Substitutions in an antibody Fv against a KTSC domain-containing protein

Target, a KTSC domain-containing protein from Gammaproteobacteria: MTPYANRSGDSGVVAYALVGDAIVVEFDGGALYLYDDVRPGAAQVRRMRALARAGRGLSGYISREVVGYRARLE

Starting Fv: VH: QVHLVQSGAEVKKPGASVKVSCKASGYDITLLLIHWVRQAPGQRLEWMGWIFLLIDYTRYSQKFQDRVTITRDTSASTAYMELSSLRSEDTAVYYCALLGTEVGGKLTDIWGQGTMVTVSS VL: DIVMTQSPDSLAVSLGERATINCKSSQNLYSSFFGRNARAWYQQKPGQPPKLLFYWDFIRGSGVPDRFSGSGSGTDFTLTISSLQAEDVAVYYCHQSKGFPPTFGGGTKVEIK

Predicted complex (target, then binder):
Amino acid sequence: MTPYANRSGDSGVVAYALVGDAIVVEFDGGALYLYDDVRPGAAQVRRMRALARAGRGLSGYISREVVGYRARLE
Amino acid sequence: QVHLVQSGAEVKKPGASVKVSCKASGYDITLLLIHWVRQAPGQRLEWMGWIFLLIDYTRYSQKFQDRVTITRDTSASTAYMELSSLRSEDTAVYYCALLGTEVGGKLTDIWGQGTMVTVSS
Amino acid sequence: DIVMTQSPDSLAVSLGERATINCKSSQNLYSSFFGRNARAWYQQKPGQPPKLLFYWDFIRGSGVPDRFSGSGSGTDFTLTISSLQAEDVAVYYCHQSKGFPPTFGGGTKVEIK
């Protein structure tokens, strides 16, 4: 897991992992969410991966735009 | 159907270590976040830690952090929990489990059969 | 850690009567991000691993009979068995996954009176 920079300072995202073409996101409650090309789909996952690397806007994008997740792991 | 099969019962002396295995079958490794939970006789369930098998990512209970190590064998879809410096109060049933894994709106609640670890002189 | 306090510790109920088990958390379990309370109820019969009854508010576990219901808020919630059956003799645990680490309640033993 790579720590999320949280450049805005108000994100609930703690860390992420870029795995193949997917992303795993850890939230401040310890839950892990898998996002892949099945759900929400490749385009949104690419956007999420870019926002994760940038350290800004990921939580807002998930909340406002992302249609769902492949799996919740907790 | 997913199954978690644990290694057999163990009897150990104080100061020894125990390593319990948990083999997952019928499940995609990308979806395996395996929890370890123990229960001493007549006591509440006690969370020990978890491992996400895909990336070997672990989190531990602070109570156990100094004595527990959770590891994996990805090729066997197996997690291991090793508890060191055993004491009599570590006598318990040790479970591995998928706690609240959700895929496509479907919730999976799967527990291993449990492994009795007895620590006695 | 989020402390989960169950009451009563044990409960004796006549067959066909209502059983009510309470759980109180030391913190609000509501996740505004997901719009649900991150809590669960488990049933454990002697010699068996726990079995999920309810997950994140009131999502029913597989094969859980209709006589089981859950209700409550982000800090105070209940498990109700509307008409107790012999197979419901078990220890019941509440559980939270809102905060790290996940924690369980102390358990409520339900017996037939």

The Fv began with CDR-H2 against the target's strand residues Val19, Val24, Glu26 and Leu32, CDR-H3 at Tyr69 and Arg72, and CDR-L1 at Phe27, Tyr33 and a nearby helix. Numbering is sequential along each chain; binder residues carry VH or VL, and unprefixed residues are the target's. All structures and binding outcomes were computed rather than measured.

1. The VL Pro102Arg variant was predicted to associate more readily than the starting design, and was carried forward. Proline had made no steady contact, whereas arginine hydrogen-bonded to the backbone of Gly29. This new anchor apparently outweighed losing the salt bridge between VH Arg59 and Glu26.

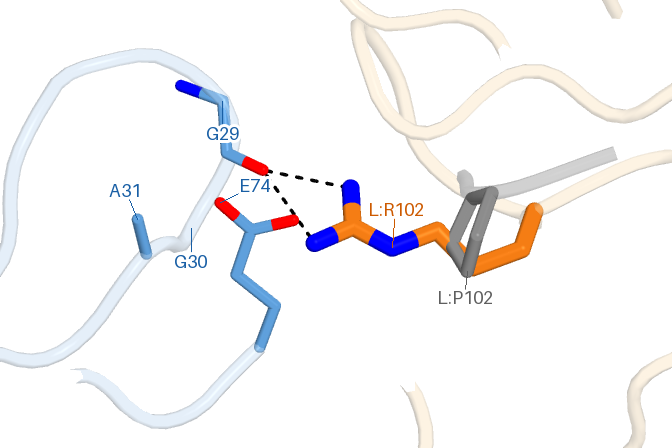
VL Pro102Arg near Gly29, Gly30 and Glu74, with the old side chain gray, the new one orange and target residues blue. Throughout, dashed lines are the polar contacts of just the one model drawn; a bond that most other predictions lack is treated as absent in the text.

2. With VL Phe33His, predicted binding showed no clear movement, and the best design so far stood. Histidine preserved the packing on Phe27 and added Tyr33, suggesting that a more polar ring could serve here.

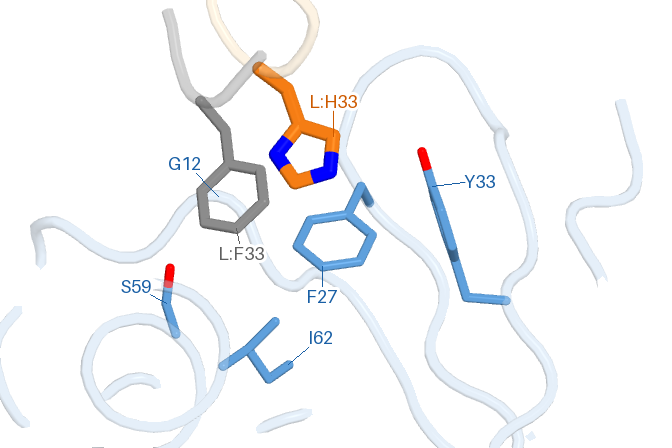
VL Phe33His beside Phe27, Tyr33 and Ile62.

3. VH Tyr57Trp with VH Glu102Asn severely compromised predicted affinity and was discarded. Tryptophan retained Met1 and Leu32 but lost the tyrosine's hydrogen bond to Glu26. Neutral, shorter asparagine gave up the salt bridge and backbone pairing with Arg72 and the hydrogen bond to Tyr69. Either loss could have been responsible.

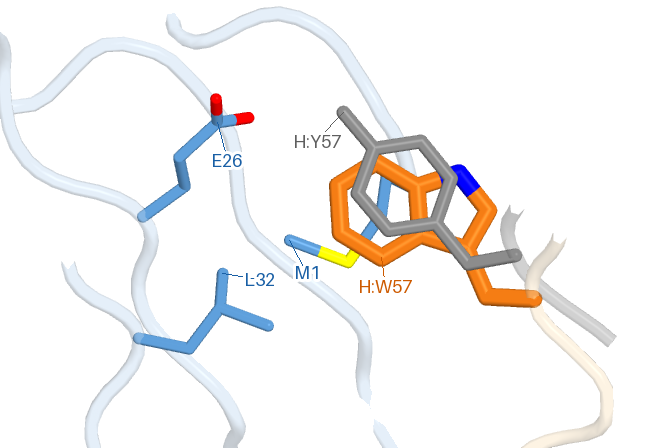
VH Tyr57Trp beside Met1, Glu26 and Leu32.

4. The variant carrying VL Ser31His and VL Lys98Arg was expected to bind more readily, and became the best design so far. Neither original residue had engaged the target appreciably. Histidine now hydrogen-bonded to the backbone of Asp28 while arginine formed a salt bridge with its carboxylate; their contributions could not be separated.

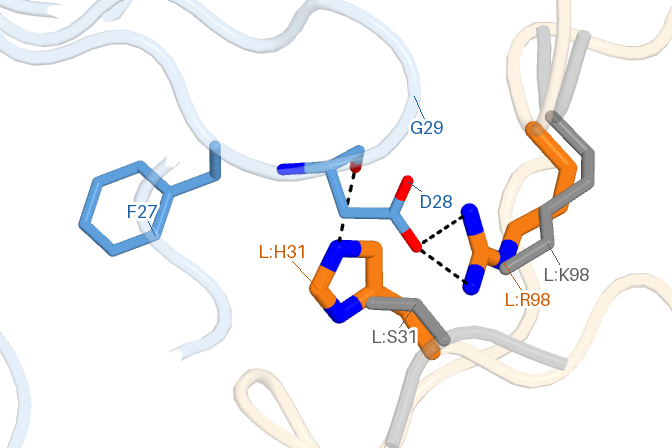
VL Ser31His and VL Lys98Arg beside Phe27, Asp28 and Gly29.

5. VL Arg39Leu with VL Phe100Leu left modelled binding about level and was not kept. VL position 39 made no steady contact in either form. At VL position 100, leucine only grazed Gly29 and Gly30, where the ring had packed, so that packing seemed dispensable.

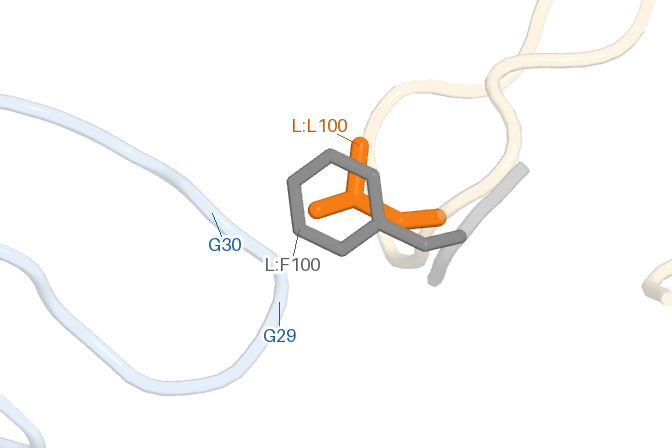
VL Phe100Leu beside Gly29 and Gly30.

6. The VL Ser97Ile substitution spared predicted affinity but was not adopted. Isoleucine lost the serine's hydrogen bond to Glu74 and merely brushed Gly29, implying that the bond had contributed little.

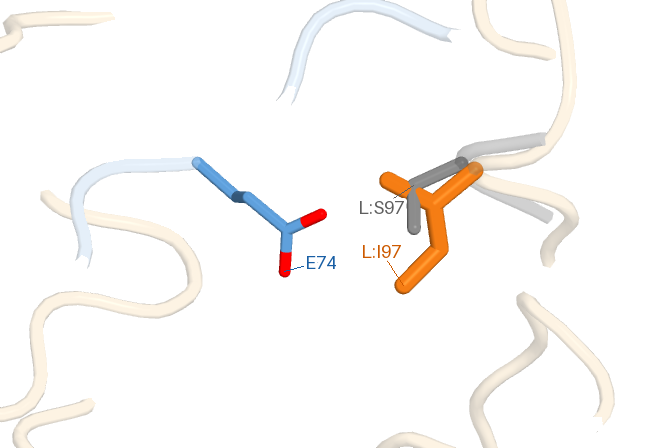
VL Ser97Ile near Glu74.

7. The VH Leu54Phe variant was predicted to associate about as readily as the best design so far, which remained in place. The larger ring extended the packing from Val19 to Val24, but leucine apparently already satisfied this hydrophobic patch.

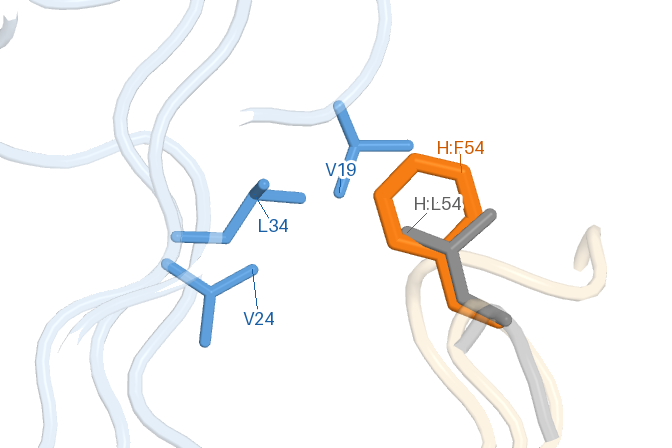
VH Leu54Phe beside Val19, Val24 and Leu34.

8. For VL Phe33Asp with VL Tyr55Leu, computed binding held roughly steady, and neither was retained. Aspartate kept Phe27 but lost the helix residues Ser59, Ile62 and Ser63, while leucine gave up hydrogen bonds to Arg72 and Glu74. New contacts, including backbone pairing of VH Gly104 with Arg70, may have compensated.

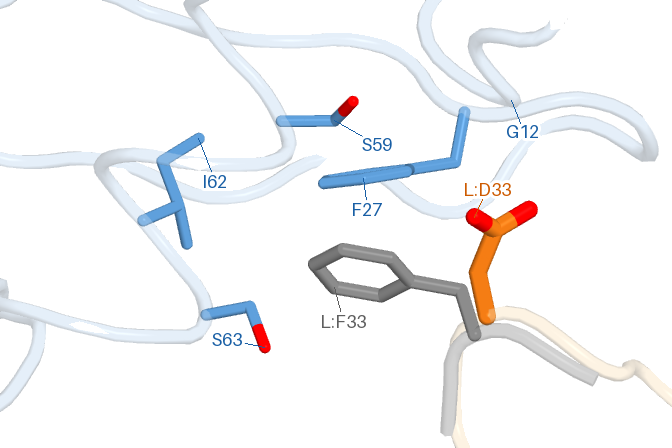
VL Phe33Asp near Phe27, Ser59, Ile62 and Ser63.

9. VH Gly100Gln with VL Phe100Leu boosted predicted affinity, and both were carried forward. Where glycine had scarcely met the target, glutamine packed on Glu74 and hydrogen-bonded to Arg72 through its own backbone. Leucine retained only Gly30, and VL Arg36 gained bonds to Tyr33 and Glu74. The leucine's neutral showing in design 5 pointed towards the glutamine, although it was never tested alone.

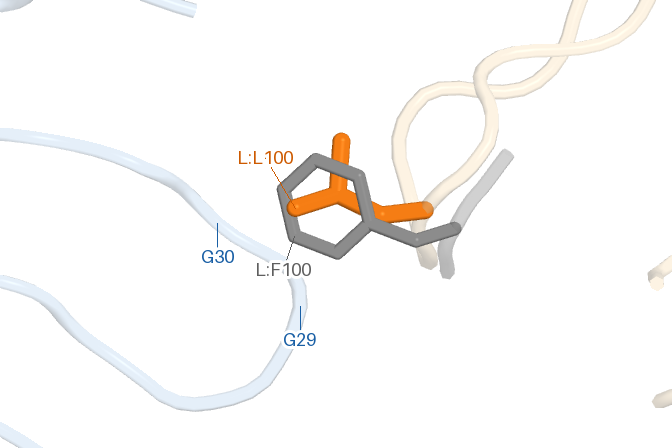
VL Phe100Leu next to Gly29 and Gly30.

10. The variant combining VH Phe52Asp and VL Arg36Pro was predicted to associate far less readily, and was dropped. Aspartate kept only Leu32 of the cluster formed with Val24 and Leu73, placing a charge against a hydrophobic surface. Proline lost the arginine's hydrogen bond to Tyr33 and salt bridge with Glu74. Both changes plausibly mattered.

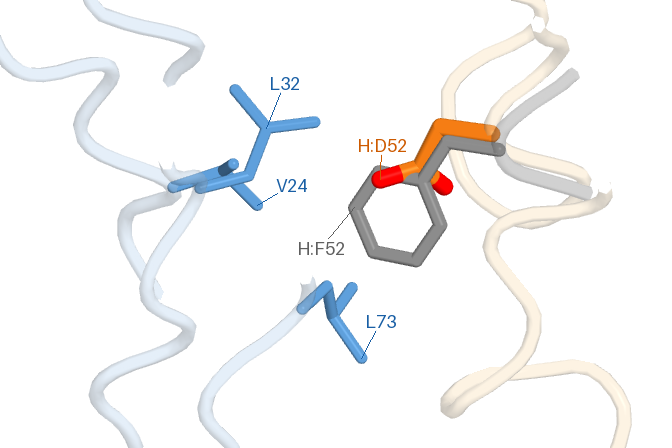
VH Phe52Asp beside Val24, Leu32 and Leu73.

11. With VL Phe34Gly and VL Ser97Arg, modelled binding moved downward, and the pair was rejected. Glycine abandoned the ring's packing on Phe27 and Tyr33. Arginine reached the backbone of Glu74, but VH Gln100 no longer packed on that residue. The missing ring was a plausible, unconfirmed cause.

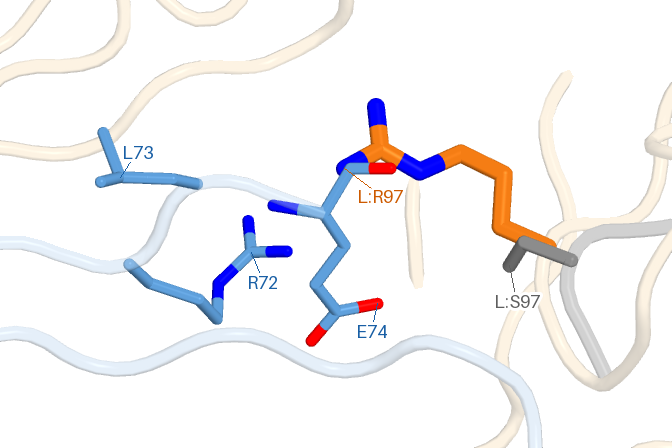
VL Ser97Arg beside Arg72, Leu73 and Glu74.

12. VH Leu33Tyr with VL Arg102Tyr sharply reduced predicted affinity and was set aside. The VH tyrosine still packed on Leu32 and Leu73 and gained a hydrogen bond to the Leu32 backbone, although CDR-H2 lost packing on Val19 and Glu26. The VL tyrosine forfeited the arginine's bonds to the backbones of Gly29 and Glu74, a loss that design 1 suggested would be costly.

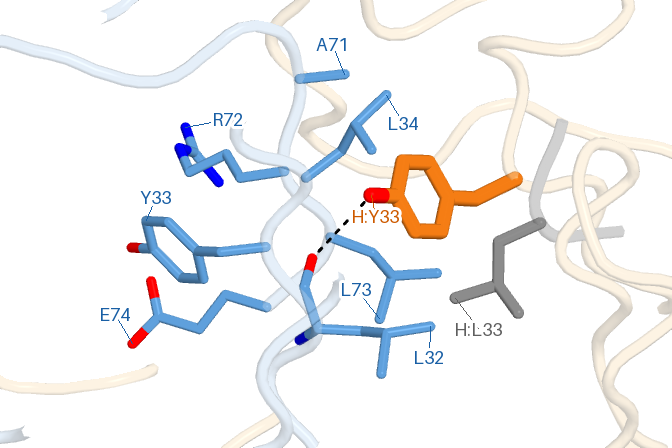
VH Leu33Tyr among Leu32, Arg72, Leu73 and Glu74.

13. The variant with VH Leu99Gln and VL Gly99Thr was expected to bind much less readily, and was not pursued. Glutamine turned a marginal contact with Glu74 into packing and backbone pairing, while threonine, like glycine, hardly met Gly29. However, VH Gln100 lost its hold on Arg72 and Glu74, and VH Glu102 its bond to Tyr69. CDR-H3 may have shifted, though the contacts did not fully explain so large a decline.

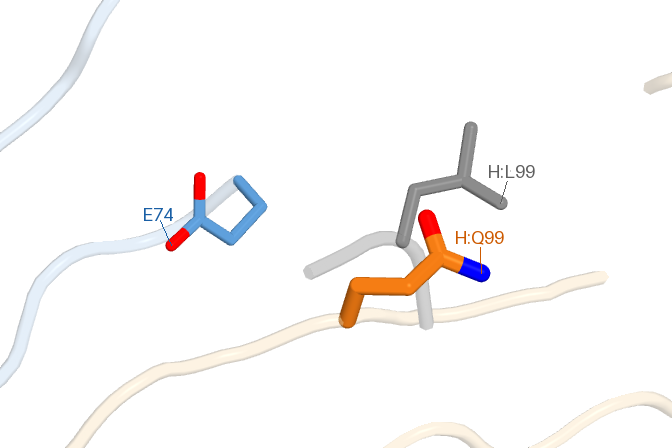
VH Leu99Gln beside Glu74.

14. VH Asp28Ser with VL Trp56Phe produced no clear trend in predicted binding and was not kept. Serine lost only a glancing contact with Arg70. Phenylalanine packed on Arg72 as tryptophan had, and added Glu74, so the smaller ring appeared sufficient.

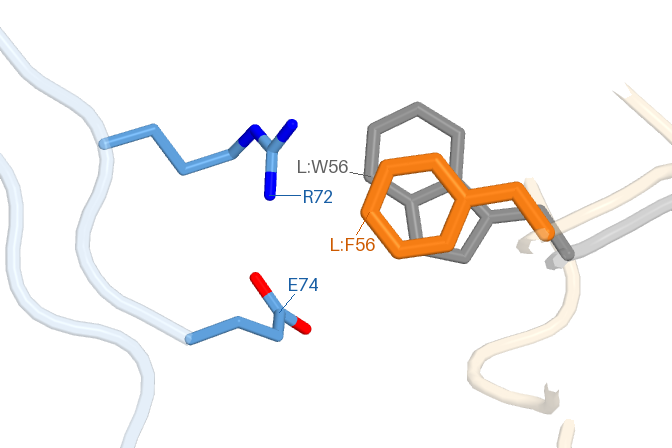
VL Trp56Phe beside Arg72 and Glu74.

15. VH Leu31Glu with VL Ser97Met left predicted affinity essentially intact, and the best design so far stood. Glutamate replaced faint contacts with a salt bridge to Arg70, while methionine, like serine, only skimmed Gly29 and Glu74. The contacts did not reveal why the new charge pair brought no net gain.

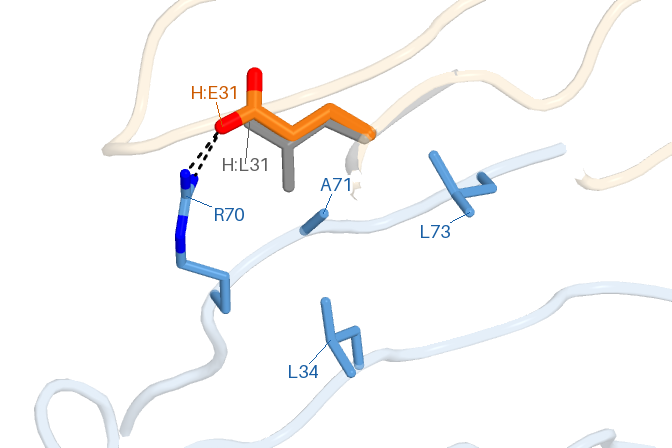
VH Leu31Glu near Leu34, Arg70, Ala71 and Leu73.

Design 9 was the best overall, with a confidently modelled interface and far better predicted binding than the start. It carried VH Gly100Gln and VL Ser31His, Lys98Arg, Phe100Leu and Pro102Arg.

Final sequence: VH: QVHLVQSGAEVKKPGASVKVSCKASGYDITLLLIHWVRQAPGQRLEWMGWIFLLIDYTRYSQKFQDRVTITRDTSASTAYMELSSLRSEDTAVYYCALLQTEVGGKLTDIWGQGTMVTVSS VL: DIVMTQSPDSLAVSLGERATINCKSSQNLYHSFFGRNARAWYQQKPGQPPKLLFYWDFIRGSGVPDRFSGSGSGTDFTLTISSLQAEDVAVYYCHQSRGLPRTFGGGTKVEIK

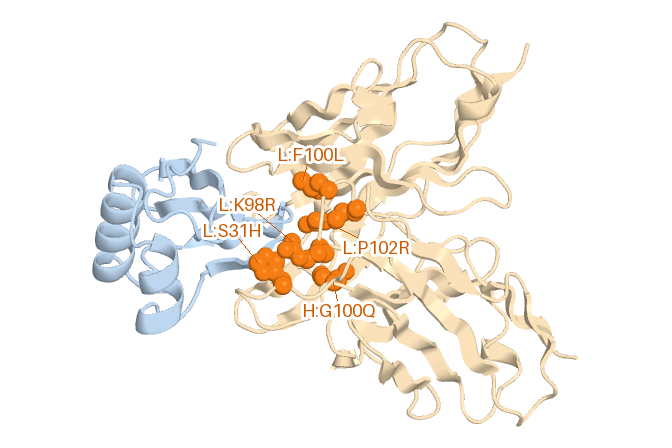
The final complex, with the target pale blue, the binder pale orange and side chains differing from the start as orange spheres.

The predictions favored a hydrophobic core flanked by polar anchors, although paired substitutions left many individual roles uncertain. VH Leu33 and VH Phe52 covered Leu32 and Leu73, a nonpolar residue at VH position 54 met Val19, and VL Phe34 lay against Phe27 and Tyr33. Around them, the acidic residues and exposed backbone suited hydrogen-bond donors and positive charges: VH Tyr57 and VH Arg59 at Glu26, VL His31 and VL Arg98 at Asp28, VL Arg102 at Gly29, and VL Arg36 at Glu74. Arg72 was matched by acidic VH Glu102, the backbone of VH Gln100 and an aromatic ring at VL position 56.

VL positions 33 and 100 and VH position 54 tolerated the alternatives tried, but extra contacts did not reliably help. The predictions argued against placing charge in the hydrophobic core, removing the ring at VL position 34, replacing the polar anchors, or disturbing the hold of CDR-H3 on Tyr69 and Arg72.